Mutating a minibinder against cerato-platanin

The target was cerato-platanin.

Target sequence: MQFTSTFFALFATVAFTVAQPPAPGALNFDTLYDNPKGTLGSTACSADVGILKGHTTFGSIPNFPHIAGSFLIEGFNSTRCGACYELLYNRADGKQVVIPFTIINTAPAPSFVSSLQGVTDLTGLNRDQFPGDAVISFKEVPSIDCGF

Starting binder sequence: MTPTEFLGMFIYKGGVMTEEEYDEALEENPLALLDLLSDKRRALIGKMYIVYKQEEARFLGEPIPTIDEIIEELEESDDPAAPVIKVLVEAMKQ

The predicted pose of the binder on its target:
Amino acid sequence: MQFTSTFFALFATVAFTVAQPPAPGALNFDTLYDNPKGTLGSTACSADVGILKGHTTFGSIPNFPHIAGSFLIEGFNSTRCGACYELLYNRADGKQVVIPFTIINTAPAPSFVSSLQGVTDLTGLNRDQFPGDAVISFKEVPSIDCGF
Amino acid sequence: MTPTEFLGMFIYKGGVMTEEEYDEALEENPLALLDLLSDKRRALIGKMYIVYKQEEARFLGEPIPTIDEIIEELEESDDPAAPVIKVLVEAMKQ
């Protein structure tokens, strides 16, 4: 009943994909990721293969500055390098903001470490207002959502 | 995800102990895991579990649970991590 009635409107669009509820994570920032001249060579995603092939700087990533380190990248040349993840944040005014981020480096579990601009765009909070370890939800989305 | 998987993100994926040690702790004395967590990590886990359960409900189109309903679900759970998470969620009410 609940599954059928609630899911039915969304289910018509999800019938061709595996629908998964968003997973929980924490959000922090590092201004390293705000520098468009920062290099992927300095990250765990430095192998120049897969979806990131030919992208050498942070600014060359299509949705820069929406880039992040992520605990989902376990080390050098993870299969998740360049994967696109929608991050969801519930703002204090009740608005949900959803922004896709390209993941490009490791981070401590269970965090995403975004550019400062990415944090500002998602949360509406400036640097002085952002408390650190903000609770987010995340799910993987197709790379086209990150502009690839 | 299960309570065991959720708490595991902070315990063994966080490097506090190995997965085998985590499984043993859950079997023998799960509440002892609280002693391994700073106050900051305890608050993060509690807040994160609440948001996770509420977003799961929203995704499924179910009523958004209150904190008390989340605690009740943890009380009724057979998952060995549920008592640990329950303590942390209860702290968010204060």

Every structure and binding effect described here was predicted by computation, and none was measured.

1. K47V with F59N was predicted to bind far more weakly than the starting design, which served as the template until a variant bettered it. In binder helix 4, Phe59 had lain against the target loop of Ala19, Gln20, Pro21 and Pro22, while Lys47 had only grazed target Val135. The variant had no reliable placement on the target. Trading a broad aromatic ring for a small amide was a likely cause, although the two mutations were not separated.

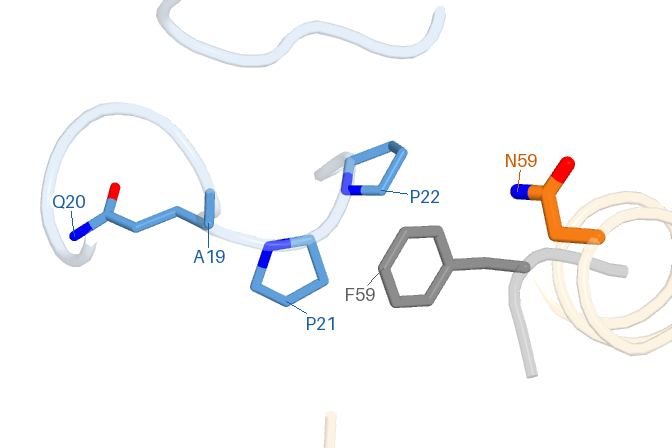
F59N beside target Ala19, Gln20, Pro21 and Pro22, with the old side chain gray, the new one orange and target residues blue. Here and below, any dashes link polar atoms that lie close in one sampled model; only those that persist from model to model count as bonds in the text.

2. The variant combining R41H and Y52I gave a large predicted loss of affinity. In the template's helix 4, Arg41 had hydrogen-bonded to the backbone of target Ala109, and Tyr52 had rested on target Pro24. Histidine lacks arginine's reach and isoleucine lacks tyrosine's flat face, so either could explain why no convincing complex emerged.

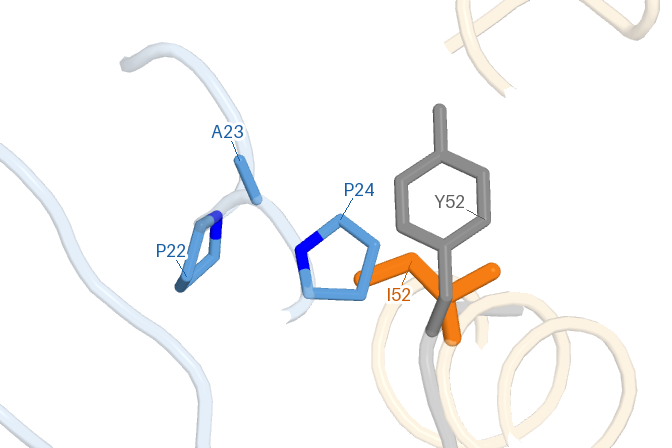
Y52I with target Pro22, Ala23 and Pro24.

3. For predicted binding, F6R was very harmful. Phe6, in binder helix 1, had packed against target Pro24, and with arginine there the binder found no settled position. Proline rings pair well with aromatic faces, and a flexible, charged side chain was probably a poor substitute.

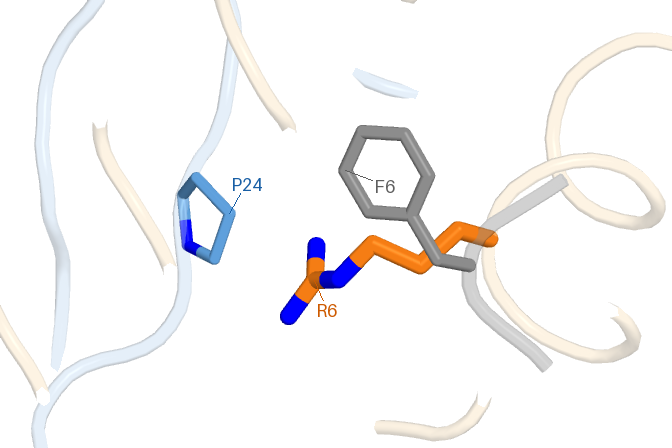
F6R next to target Pro24.

4. Computationally, the binder carrying L44F bound much less favorably than the template. Leu44 of binder helix 4 had fitted against target Ala26 and Asp133, whereas the variant could not be placed with confidence. Since phenylalanine is also hydrophobic, the trouble probably lay in its size or shape.

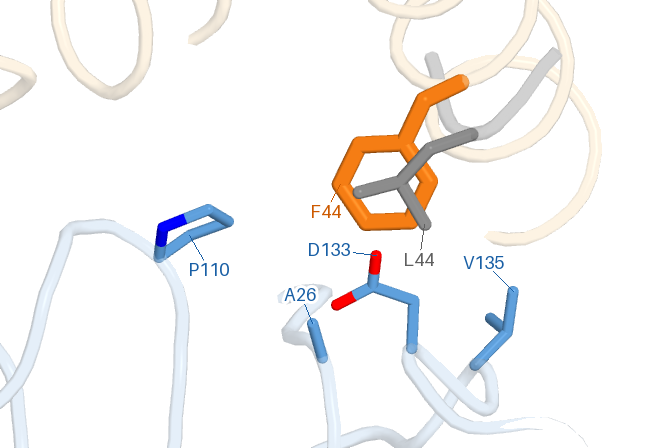
L44F among target Ala26, Pro110, Asp133 and Val135.

5. The M48F variant was expected to lose much of the template's affinity. From the middle of binder helix 4, Met48 had reached target Pro24, Gly25, Ala26, Pro110 and Val135. No dependable binding mode remained, suggesting that flexible methionine could follow a surface that a rigid ring could not.

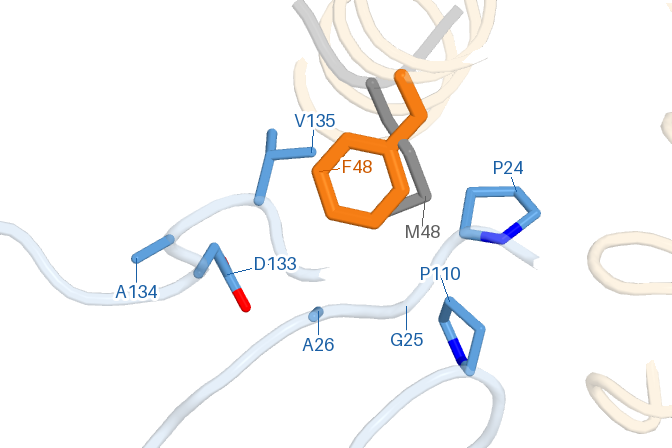
M48F with target residues including Pro24, Gly25, Ala26, Pro110 and Val135.

6. Against the template, M9L with G14P was predicted to bind more strongly. Leu9 in binder helix 1 kept methionine's contact with target Pro110. In the following loop, Pro14 met target Ala109, where glycine had made no lasting contact. Proline may have both added nonpolar surface and stiffened the loop, but its share of the gain was not isolated. Both mutations entered the template.

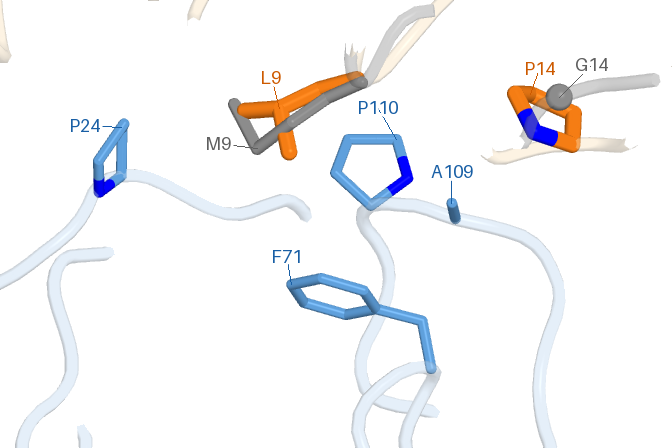
M9L and G14P with target Pro24, Phe71, Ala109 and Pro110.

7. Pairing L9E with E55R led to a steep drop in predicted affinity. Binder Leu9 had touched target Pro110, and Glu55 in helix 4 had hydrogen-bonded to target Asn90 and Gln96. The variant's position was uncertain. A charge at a nonpolar contact could have been responsible, as could replacing a hydrogen-bond acceptor with a longer donor of opposite charge.

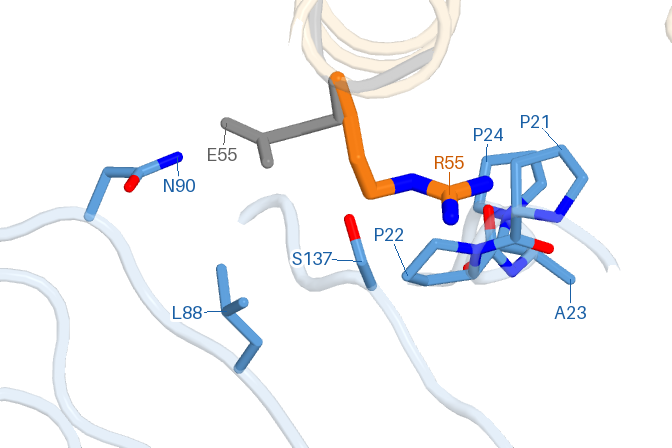
E55R, with the variant overlaid on the earlier design's pose, near target Pro21 to Pro24, Leu88, Asn90 and Ser137.

8. For modelled binding, F59V was severely detrimental. Where binder Phe59 had covered target Ala19 through Pro22, valine merely brushed Ala19 and Pro22. A new hydrogen bond from binder Arg58 to target Gln96 did not compensate. This single mutation suggested that the loop needed a broad side chain, and that hydrophobicity alone was insufficient.

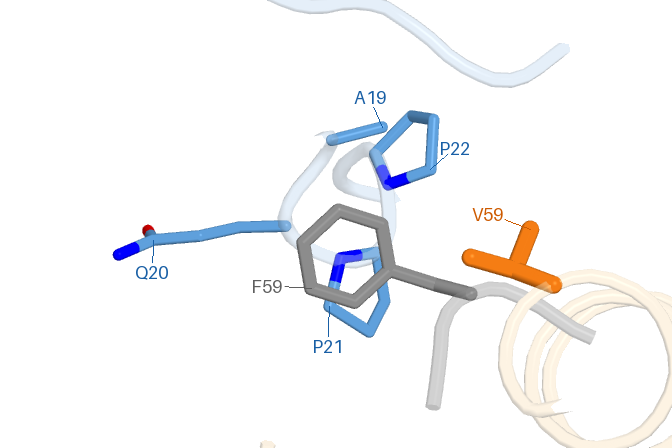
F59V beside target Ala19, Gln20, Pro21 and Pro22.

9. In the computation, the binder carrying M1N and E56Q compared very poorly with the template. Met1, at the binder's amino terminus, had leaned on target Pro24, and Glu56 in helix 4 on target Pro21. No trustworthy arrangement was found for the variant. Losing methionine's nonpolar surface was the larger chemical change, but removing the glutamate's charge may also have mattered.

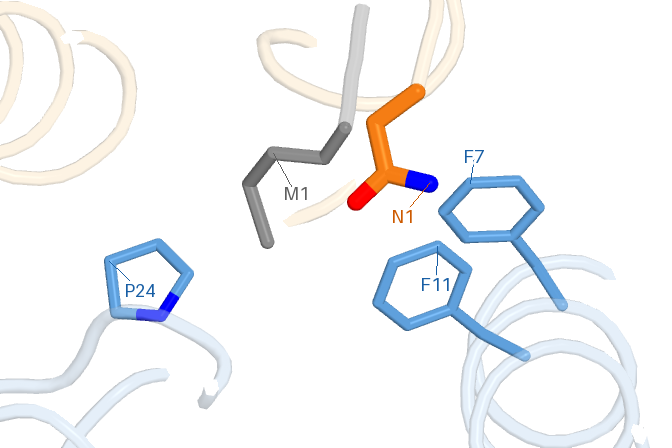
M1N with target Phe7, Phe11 and Pro24.

10. The variant with K47R and L60Y was predicted to gain affinity. In binder helix 4, Lys47 had rested against target Val135, whereas Arg47 hydrogen-bonded to the backbone of target Asp133. Leu60 had lacked a consistent partner, but Tyr60 reached target Pro21. The guanidinium's hydrogen bond, the new pairing of ring and proline, or both may have helped. The two mutations were carried forward.

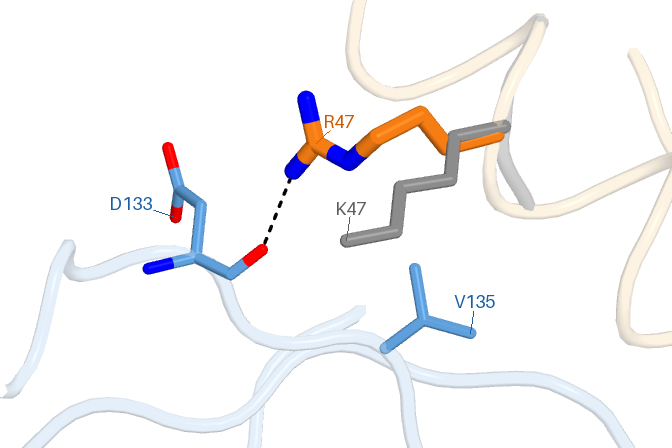
K47R with target Asp133 and Val135.

11. Relative to the new template, K13P with L88F was computed to bind more weakly. Lys13 in binder helix 1 had lightly touched target Ala109, and proline made no stable contact. Binder Pro14 also lost target Ala109, and Met48 lost target Ala26. Proline may have distorted the end of the helix. Binder position 88, in helix 6, engaged the target in neither form, though an indirect effect remained possible.

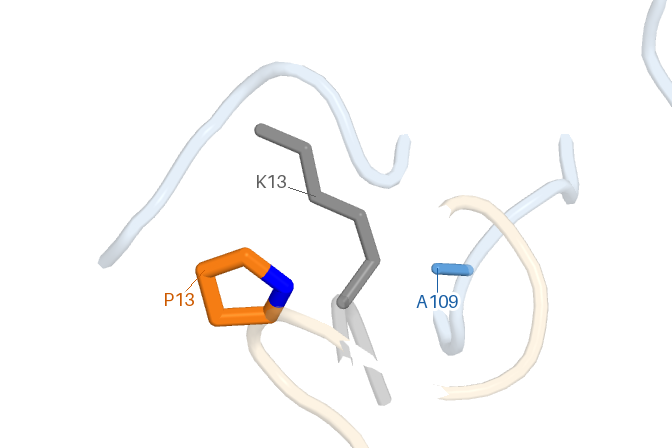
K13P near target Ala109.

12. K40L together with R41I produced a large loss of predicted affinity. In the template's helix 4, Lys40 had formed a salt bridge with target Asp133, and Arg41 had bonded to the backbone of target Ala109. Aliphatic side chains can make neither interaction, which plausibly explained the lack of a well-defined complex.

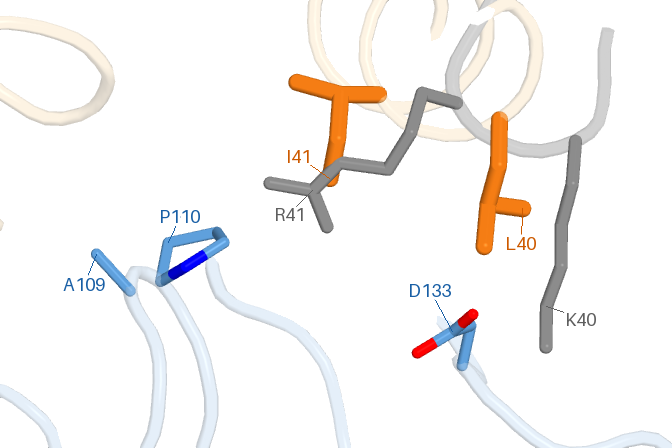
R41I and K40L with target Ala109, Pro110 and Asp133.

13. For predicted binding, F10D with M48R was highly damaging. In binder helix 1, Asp10 scarcely reached target Pro110, against which Phe10 had packed. Binder Arg48 retained target Pro24, Gly25 and Val135 but lost Ala26 and Pro110. The links from binder Pro14 and Arg41 to target Ala109 also disappeared, as did the Lys40 salt bridge. Introducing charges around target Pro110 probably loosened this whole side of the interface.

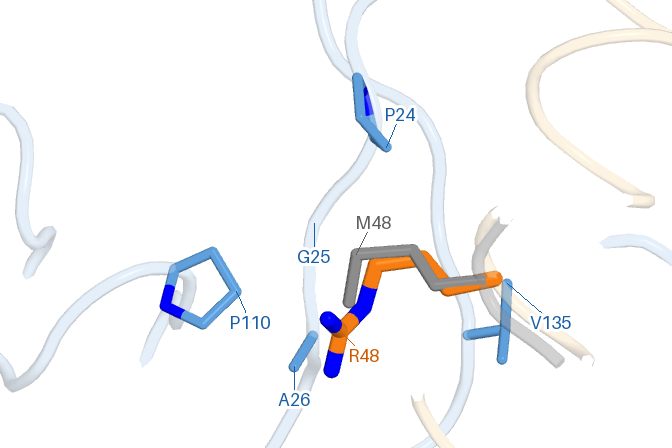
M48R among target Pro24, Gly25, Ala26, Pro110 and Val135.

14. Computationally, the binder carrying I45A bound more favorably than the template. Neither residue at this helix 4 position made a persistent target contact, and binder Met48 lost its contact with target Ala26. The contacts therefore did not explain the gain. Ala45 became part of the template.

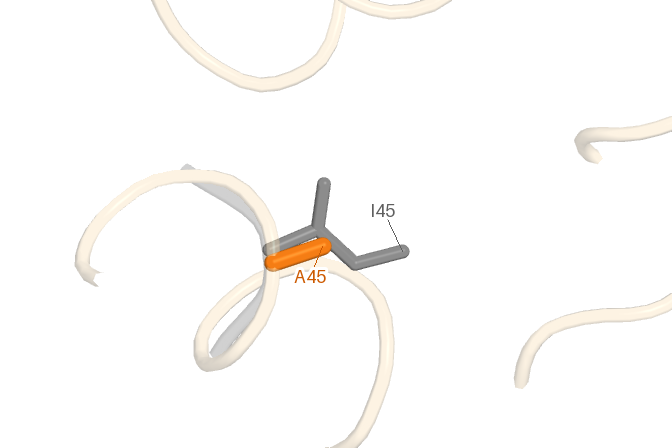
I45A, with no target residue close enough to be drawn.

15. The variant with F10L and V51L was expected to suffer a major loss of affinity. Binder Leu10 still met target Pro110, and Leu51 in helix 4 added target Ile136 to valine's contact with Val135. However, the binder shifted. Its Leu9 and Leu44 gained target Pro110 and its Arg47 gained Val135, while Pro14 left target Ala109 and Phe59 left Pro22. The altered side-chain sizes may have displaced a better overall fit.

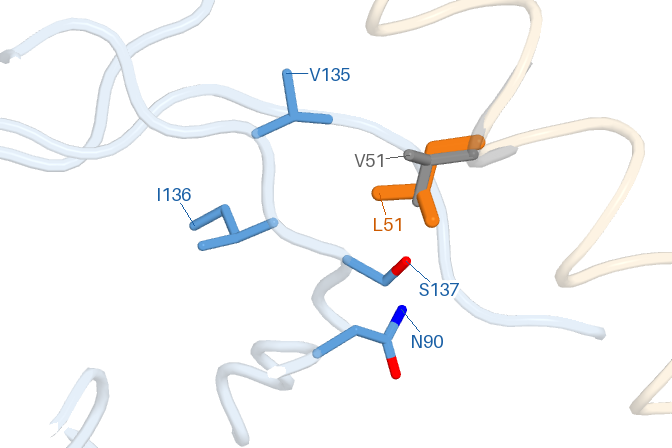
V51L with target Asn90, Val135, Ile136 and Ser137.

16. Compared with the template, L9F with K13R gave weaker predicted binding. Binder Leu9 by now lay against target Phe71, and Phe9 added Pro24 and Pro110. Binder Arg13 only skimmed target Phe71, Leu72 and Ala109, much as lysine had skimmed Ala109. Elsewhere, binder Leu44 gained target Pro110, but Phe59 lost target Pro22. Extra bulk on helix 1 may have disturbed the seating of helix 4.

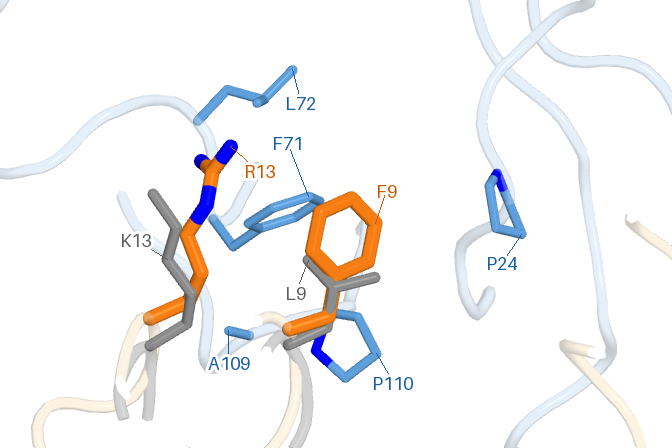
L9F and K13R with target Pro24, Phe71, Leu72, Ala109 and Pro110.

17. Combining F10N and E55H resulted in a sharp fall in predicted affinity. Binder Asn10 kept little of phenylalanine's contact with target Pro110. Binder His55 lay against target Leu88, Asn90 and Ser137 and hydrogen-bonded to the last two, but glutamate's bond to Gln96 was gone. The new interactions apparently could not offset the loss of the ring, the glutamate or both.

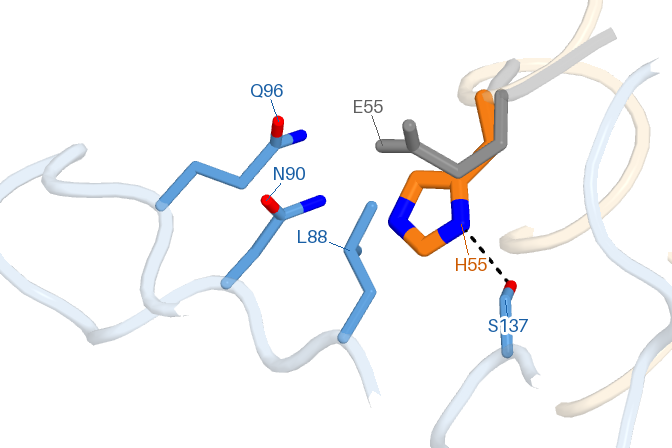
E55H with target Leu88, Asn90, Gln96 and Ser137.

The best design overall was variant 14, which carried M9L, G14P, I45A, K47R and L60Y. It was predicted to bind far better than the starting design, and its interface was modelled with confidence.

Final binder sequence: MTPTEFLGLFIYKPGVMTEEEYDEALEENPLALLDLLSDKRRALAGRMYIVYKQEEARFYGEPIPTIDEIIEELEESDDPAAPVIKVLVEAMKQ

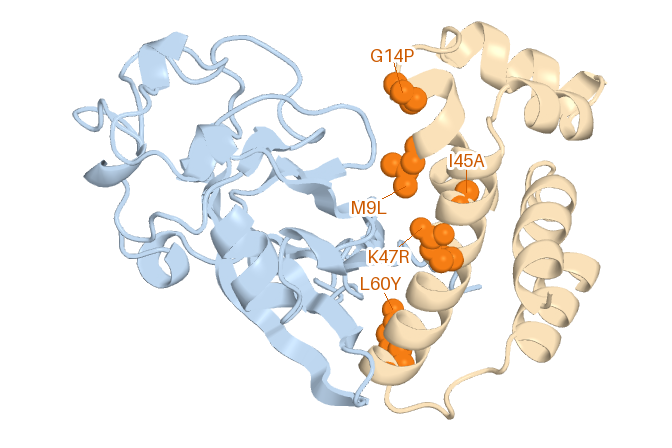
The whole final complex, with the target pale blue, the binder pale orange and side chains that differ from the start shown as orange spheres.

The predictions favored a binder that covered the target's exposed prolines with closely fitted nonpolar side chains. Helix 4 carried most of the interface. At its center, flexible Met48 spanned target Pro24, Gly25, Pro110 and Val135, flanked by the modestly sized Leu44 and Val51. Aromatic rings on the binder suited the prolines: Phe59 along target Ala19 to Pro22, Tyr60 at Pro21, Phe6 and Tyr52 at Pro24, and Phe10 at Pro110. Binder Met1, Leu9 and Pro14 extended the nonpolar cover. Around it, the favored design used long donors, Arg41 and Arg47, for the target backbone at Ala109 and Asp133, and an acceptor, Glu55, for target Asn90 and Gln96.

Single mutations gave the clearest guidance. The predictions favored alanine over isoleucine at binder position 45, and disfavored arginine at 6, phenylalanine at 44 or 48, and valine at 59. Paired mutations argued less directly against charges at binder positions 9 and 48, proline at 13, and replacing Phe10, Arg41 or Glu55. Added contacts alone did not ensure better predicted binding, and the predictions favored keeping binder Phe59 and Pro14 seated on their target loops.